Reshaping a minibinder against a Uma2 family endonuclease

The target is a Uma2 family endonuclease from Streptosporangiaceae, possibly a single domain of it. Its sequence is: MDELPEWLYPGPPGGWTADMLDRLPQDVPRGVELIDGALVWMPSQTGSHMLTVRLLEQALSVPGEFAVARGMTVTLDHRQRPRPDLLVVRRPALTLTSGTFMPEDVHLVTEVASEASIDRDRTTKPAKYAQAGIEHFWRVEEAGDRLVVYTFELEPAVKAYVPTGIHRKRLETFIGFEVDIDLDLARVIG

The site lies near the target's N-terminus and is rich in prolines, leucines and tryptophans, with a few charged residues. All structures and outcomes described here are model predictions rather than experimental findings.

The binder has 66 residues in three helices and starts as: SDEEFYDKVITIFAQLQYIQQQYIESGKYPMSEDEFMKEVEKLLKKYGVDKKEFFEYVEKRKKKNQ

The predicted pose of the binder on its target:
Amino acid sequence: MDELPEWLYPGPPGGWTADMLDRLPQDVPRGVELIDGALVWMPSQTGSHMLTVRLLEQALSVPGEFAVARGMTVTLDHRQRPRPDLLVVRRPALTLTSGTFMPEDVHLVTEVASEASIDRDRTTKPAKYAQAGIEHFWRVEEAGDRLVVYTFELEPAVKAYVPTGIHRKRLETFIGFEVDIDLDLARVIG
Amino acid sequence: SDEEFYDKVITIFAQLQYIQQQYIESGKYPMSEDEFMKEVEKLLKKYGVDKKEFFEYVEKRKKKNQ
């Protein structure tokens, strides 16, 4: 009996786990997410994506018990290790040797949408963050030369996000501390 | 050892998935069967994994999971 080739399925049987990722040597390219047992490498980032993340990181002022981190993973469970664009974490969780965060240490997750990730950023990833109990979620999208920030807060009874605002020129909100960010992307360029 | 072999196999899987996603990003997807097999053979050589042993392992694991 001839067996059909399965080379179009290059992953391990049953999918990937976070433990498997931890075993990979350094010559495997970084910038990977684990979503439902599948590896997803981050696409090449645009200048606008990079500048947007920079704008938010520079403008986001957090109290001393928190820290802002970018481009680091959160291990939600054995089959889920997303890599949010920006995080606010409890400060003790961010060390010189930090490899990944646990959801109980994450206060805010922010995703900056790209064409490659827009569907995941609107549906799959927010649901996973909410199910893991992460209290605050922001989705950032471009509208011409301006940003639009959609803010969300966890409804703990159902582990789902409830929209709390749409912010076009200025992001003013409260997430356990005051946030006030000018969303003019031209400011980062200049 | 079995653990060393396992680590090499999952490393090859990760590299192949990375290559495939680079094809998608560049607009070259799908890879032809010949292109895919060339990449497999390069990685087997790179990590010192016997081709027959690799495909026997993959096939055995697929049957176990069916």

Helix 1 makes most of the initial contacts. Its E3 and D7 form salt bridges with target R23, while I10, F13, A14 and Q17 gather around target W16, and Y18 and Q21 rest on target W41. From helix 2, K46 and Y47 engage target D27. Each round mutates the running best, initially this design, and is judged against it.

Round 1 makes Q15G and E59K, and predicted binding is weaker. Binder Q15, in helix 1, had hydrogen-bonded to the backbone of target D27 and packed against V28. Glycine does neither and tends to destabilize helices. Position 59, in helix 3, has no lasting contact either way, so the glycine is the likelier cause. Both mutations are dropped.

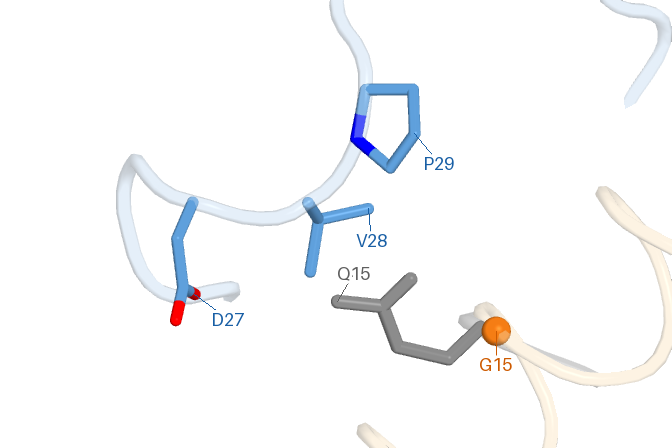
Q15G beside target D27, V28 and P29, with the old side chain in gray, the new in orange and the target in blue. These views use one predicted model apiece and draw its polar contacts as dashes; the text counts only contacts that most of the models share.

With Y18L, E33K and E59Q in round 2, predicted affinity decreases sharply. Leucine still touches target P29 and W41, as the tyrosine did, but binder Q15 and Q21 lose their hydrogen bonds to the target backbone. Positions 33 and 59 stay clear of the target. An aromatic ring at 18 may seat this part of helix 1 better, though no mutation is tested alone. None is kept.

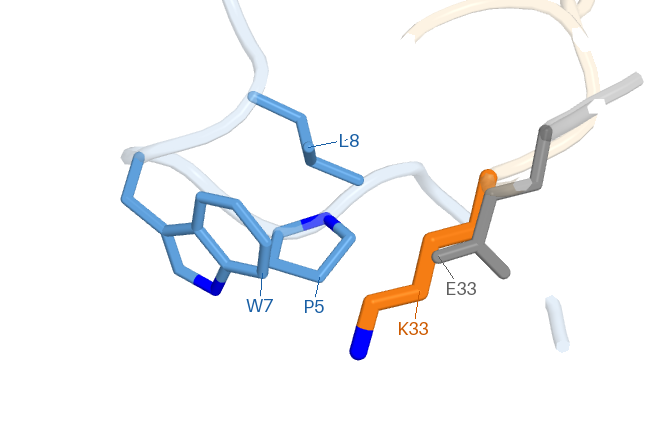
E33K with target P5, W7 and L8.

Round 3 combines D7V, I10R and Q20M, all in helix 1, and is disfavored by the calculation. Valine gives up the salt bridge to target R23, and the new arginine, while still touching W16 and M20, brings a positive charge near R23. The binder shifts and its F13 leaves target W16, although the new methionine finds target L4. Trading attraction for repulsion plausibly explains the result, and the set is discarded.

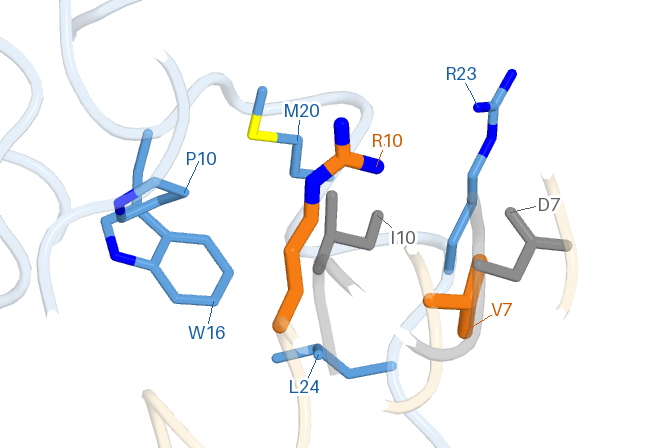
I10R and D7V among target P10, W16, M20, R23 and L24.

F13L and Y18F, in round 4, leave predicted binding about the same. Leucine at 13 stays on target W16 and exchanges P10 and G11 for P12. Phenylalanine at 18 keeps the tyrosine's contacts with target P29 and W41, suggesting that the hydroxyl is dispensable. The starting design remains the running best.

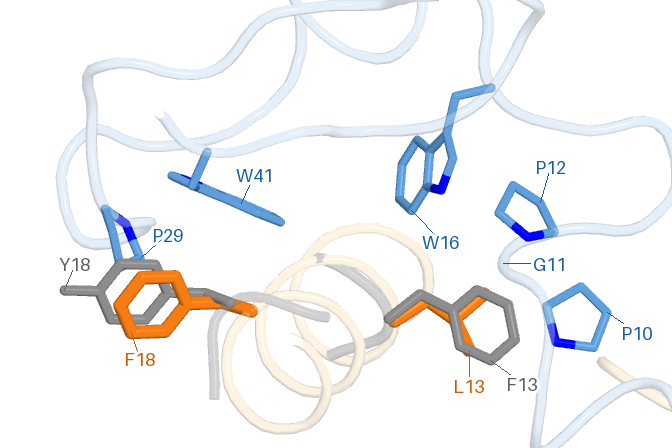
F13L and Y18F with target P10, G11, P12, W16, P29 and W41.

In round 5, I10L and F36Y make the modelled interaction stronger. Leucine at 10 keeps target W16 and moves from M20 and L24 toward P12. In helix 2, where F36 had no lasting contact, tyrosine packs against target W7 and L8 and hydrogen-bonds to the L8 backbone. Engaging this additional patch could account for the gain, as could the leucine's fit. Both enter the running best.

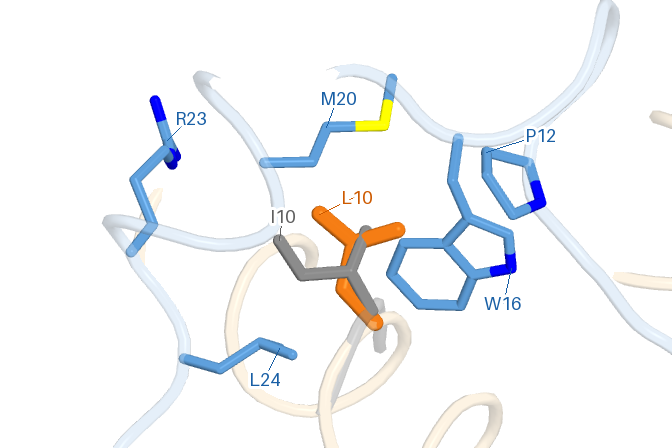
I10L amid target P12, W16, M20, R23 and L24.

Round 6 introduces F13W and Q15M, and predicted affinity increases. The larger ring at 13 adds target P12 to P10, G11 and W16. Methionine gives up the glutamine's hydrogen bond but lies across target V28 and P29. Binder L10 settles onto target M20 and R23, while binder K46 loses its salt bridge. Broader nonpolar packing seems to outweigh the lost polar contacts, and the pair is carried forward.

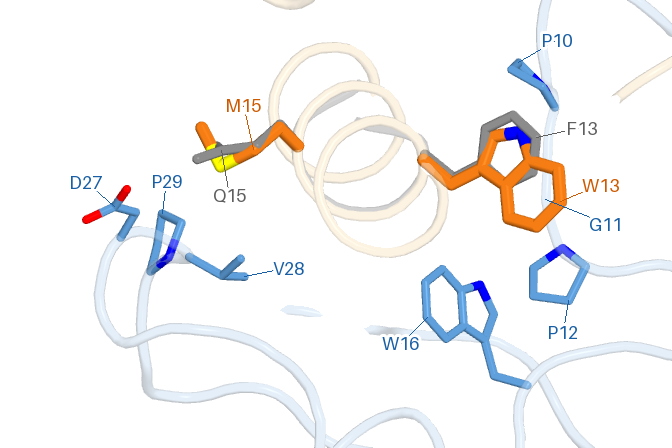
F13W and Q15M with target P10, G11, P12, W16, D27, V28 and P29.

Round 7 brings D7Q and A14F, with little change in predicted binding. Glutamine rests against target R23 without the aspartate's salt bridge. Phenylalanine keeps the alanine's contacts with target W16, L24 and V28 and reaches L21, V32, L39 and W41, while binder Q21 loses its hydrogen bond. Gains and losses may cancel, so more contact need not mean a better design. Neither mutation is kept.

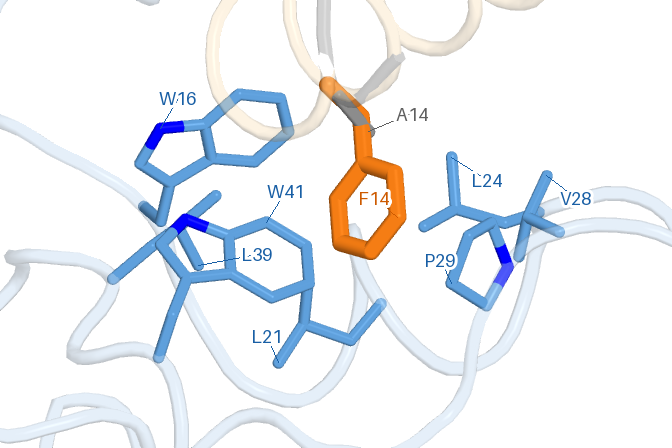
A14F surrounded by target W16, L21, L24, V28, P29, L39 and W41.

The calculation is indifferent to Y36R and K46R, the helix 2 mutations of round 8. Arginine at 36 loses the hydrogen bond to target L8 but packs on L8 and P5, presumably through its long carbon chain. Arginine at 46 forms a salt bridge with target D27, which the lysine was only grazing. The running best stands.

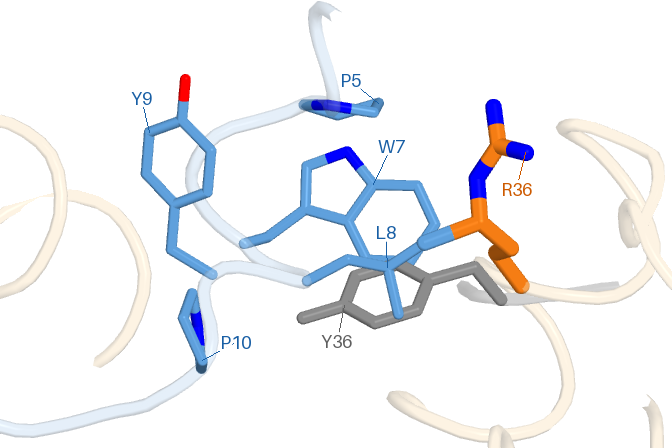
Y36R near target P5, W7, L8, Y9 and P10.

Round 9 makes D7N, Q17S and K62W, and predicted binding is stronger. Asparagine replaces the salt bridge to target R23 with a hydrogen bond and packing. Serine gives up the glutamine's bonds to target P10 and W16 and bonds to W41 instead. In helix 3, K62 had only brushed target E6 and P13, whereas tryptophan packs against W7 and P13 and hydrogen-bonds to the G11 backbone. Binder E33 and V58 also reach target L4 and W7, and K46 regains its salt bridge. A better anchored helix 3 is a plausible explanation, but the mutations are not separated. All three join the running best.

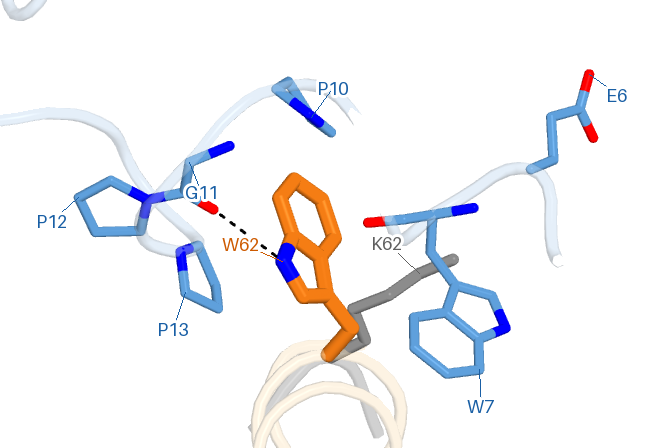
K62W with target E6, W7, P10, G11, P12 and P13.

After Q22R and K28G in round 10, predicted affinity is essentially unchanged. Neither original residue held on to the target. The arginine, in helix 1, now hydrogen-bonds to the backbone of target M42, while the glycine, in a loop, touches nothing. A bond at the exposed rim may gain little over bonding to water. Both are set aside.

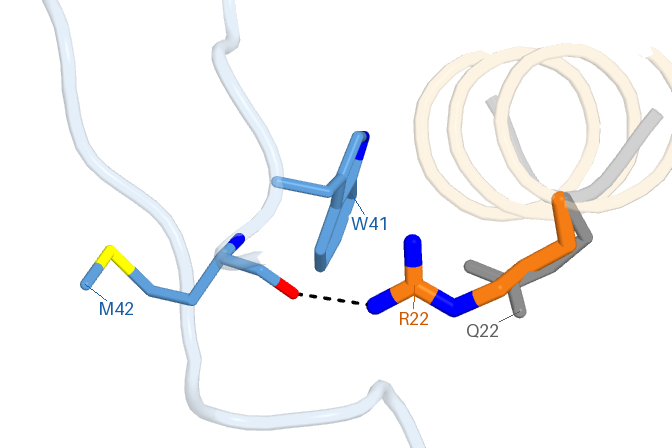
Q22R next to target W41 and M42.

Round 11 changes helix 3 with K51E, F55L and N65H, and the modelled interaction holds level. Position 51 remains out of contact, leucine at 55 touches target W7 where phenylalanine touched L8, and histidine rests on target P13 as asparagine did. These look like even exchanges, and none is adopted.

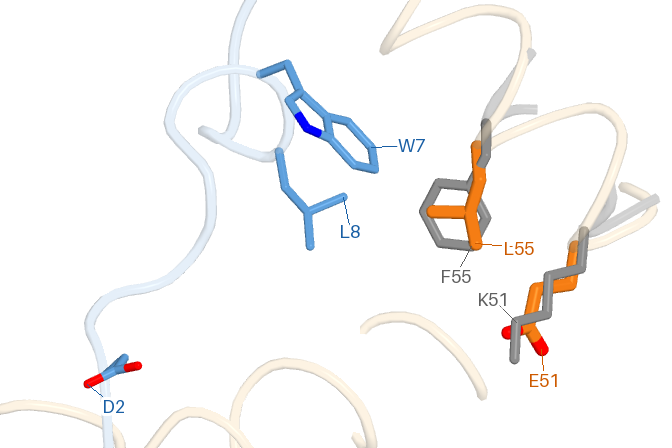
F55L and K51E with target D2, W7 and L8.

With E3A and E59I in round 12, the modelled interaction gets weaker. Alanine removes the salt bridge to target R23, and binder Y6, N7 and L10 also lose contacts with that arginine. Isoleucine at 59 packs on target W7 just as glutamate did. The likelier cause is thus the loss of E3, which may hold R23 in place for its neighbors. The pair is dropped.

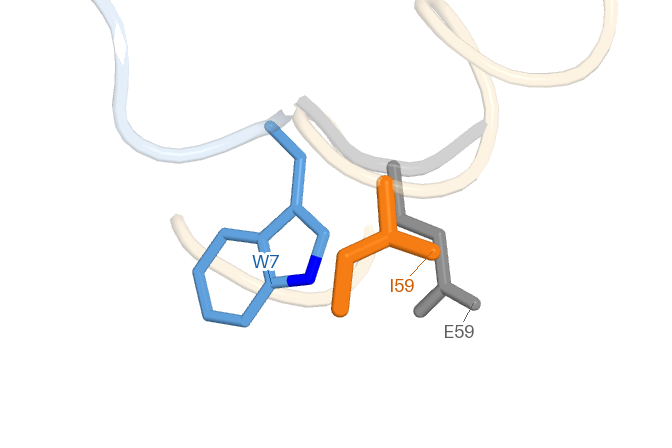
E59I against target W7.

Round 13 tries M15N, S17A and Y36V, and predicted affinity decreases. Each side chain shrinks: asparagine scarcely reaches target V28 and P29, alanine touches W41 but cannot hydrogen-bond to it, and valine keeps L4 but loses L8. Any of these losses could contribute, and the running best stays.

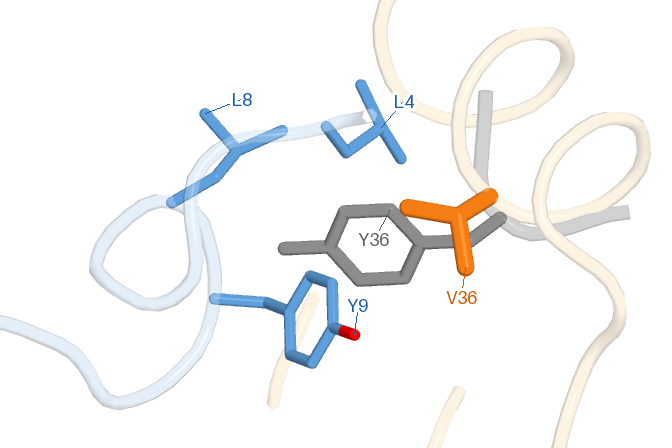
Y36V facing target L4, L8 and Y9.

Y36F and N65H, in round 14, are neither favored nor disfavored by the calculation. Phenylalanine keeps target L4 and trades L8 for Y9, while histidine stays on P13. The hydroxyl at 36 therefore appears unnecessary in this design. Neither mutation is retained.

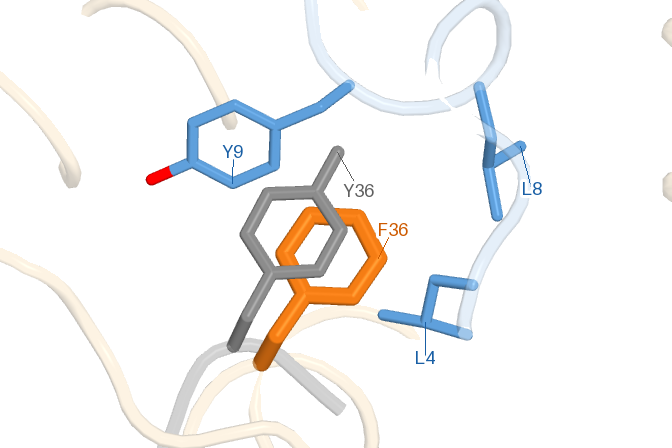
Y36F with target L4, L8 and Y9.

Round 15 makes Q20M, Y36F and N65H, and predicted binding again stays about level. Methionine at 20 reaches target P10, where glutamine had no lasting contact. Phenylalanine matches the tyrosine's packing on target L4 and L8, and histidine remains on P13. The added contact brings no evident benefit, and the set is not kept.

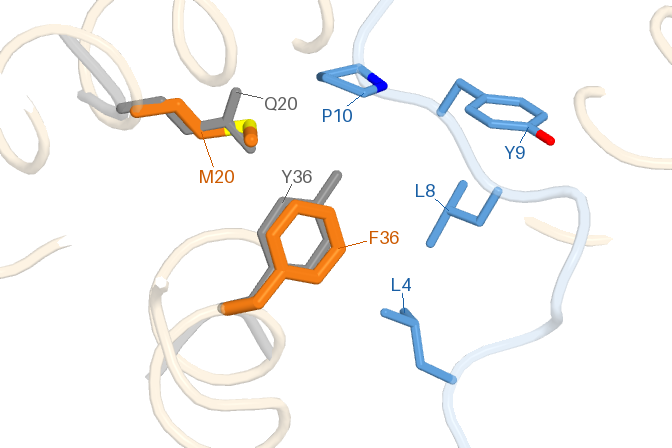
Y36F and Q20M with target L4, L8, Y9 and P10.

The overall best comes from round 9 and carries D7N, I10L, F13W, Q15M, Q17S, F36Y and K62W. Its predicted binding is much stronger than the starting design's, and its interface is modelled with confidence. Its sequence is: SDEEFYNKVLTIWAMLSYIQQQYIESGKYPMSEDEYMKEVEKLLKKYGVDKKEFFEYVEKRWKKNQ

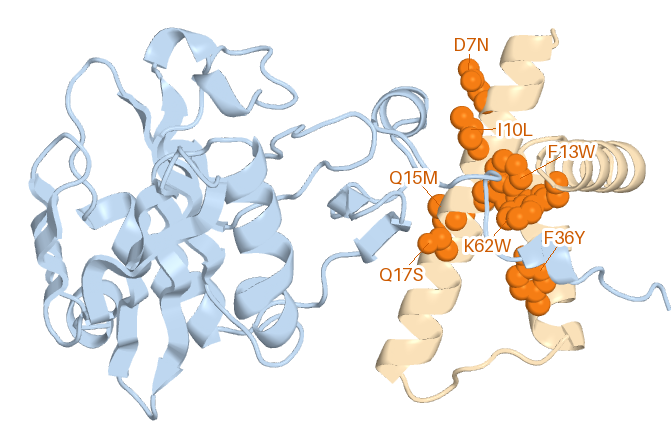
The whole final complex, with the target in pale blue, the binder in pale orange and the side chains that differ from the start as orange spheres.

The predictions favor a largely nonpolar face on helix 1: leucine at 10 and tryptophan at 13 around target W16, methionine at 15 over V28 and P29, and an aromatic ring at 18 against P29 and W41. Alanine suffices at 14. They also favor engaging the target's N-terminal stretch, with a large side chain at 36 near L4 and L8 and tryptophan at 62 against W7 and P13.

Polar partners complete the modelled interface: glutamate at 3 and a polar residue at 7 for target R23, serine at 17 for W41, and K46 and Y47 for D27. Since mutations were tested in groups, individual roles remain inferences, but the calculations argue against removing the acid at 3, placing positive charge near target R23, shortening the side chains at 15 and 36, or giving up the ring at 18.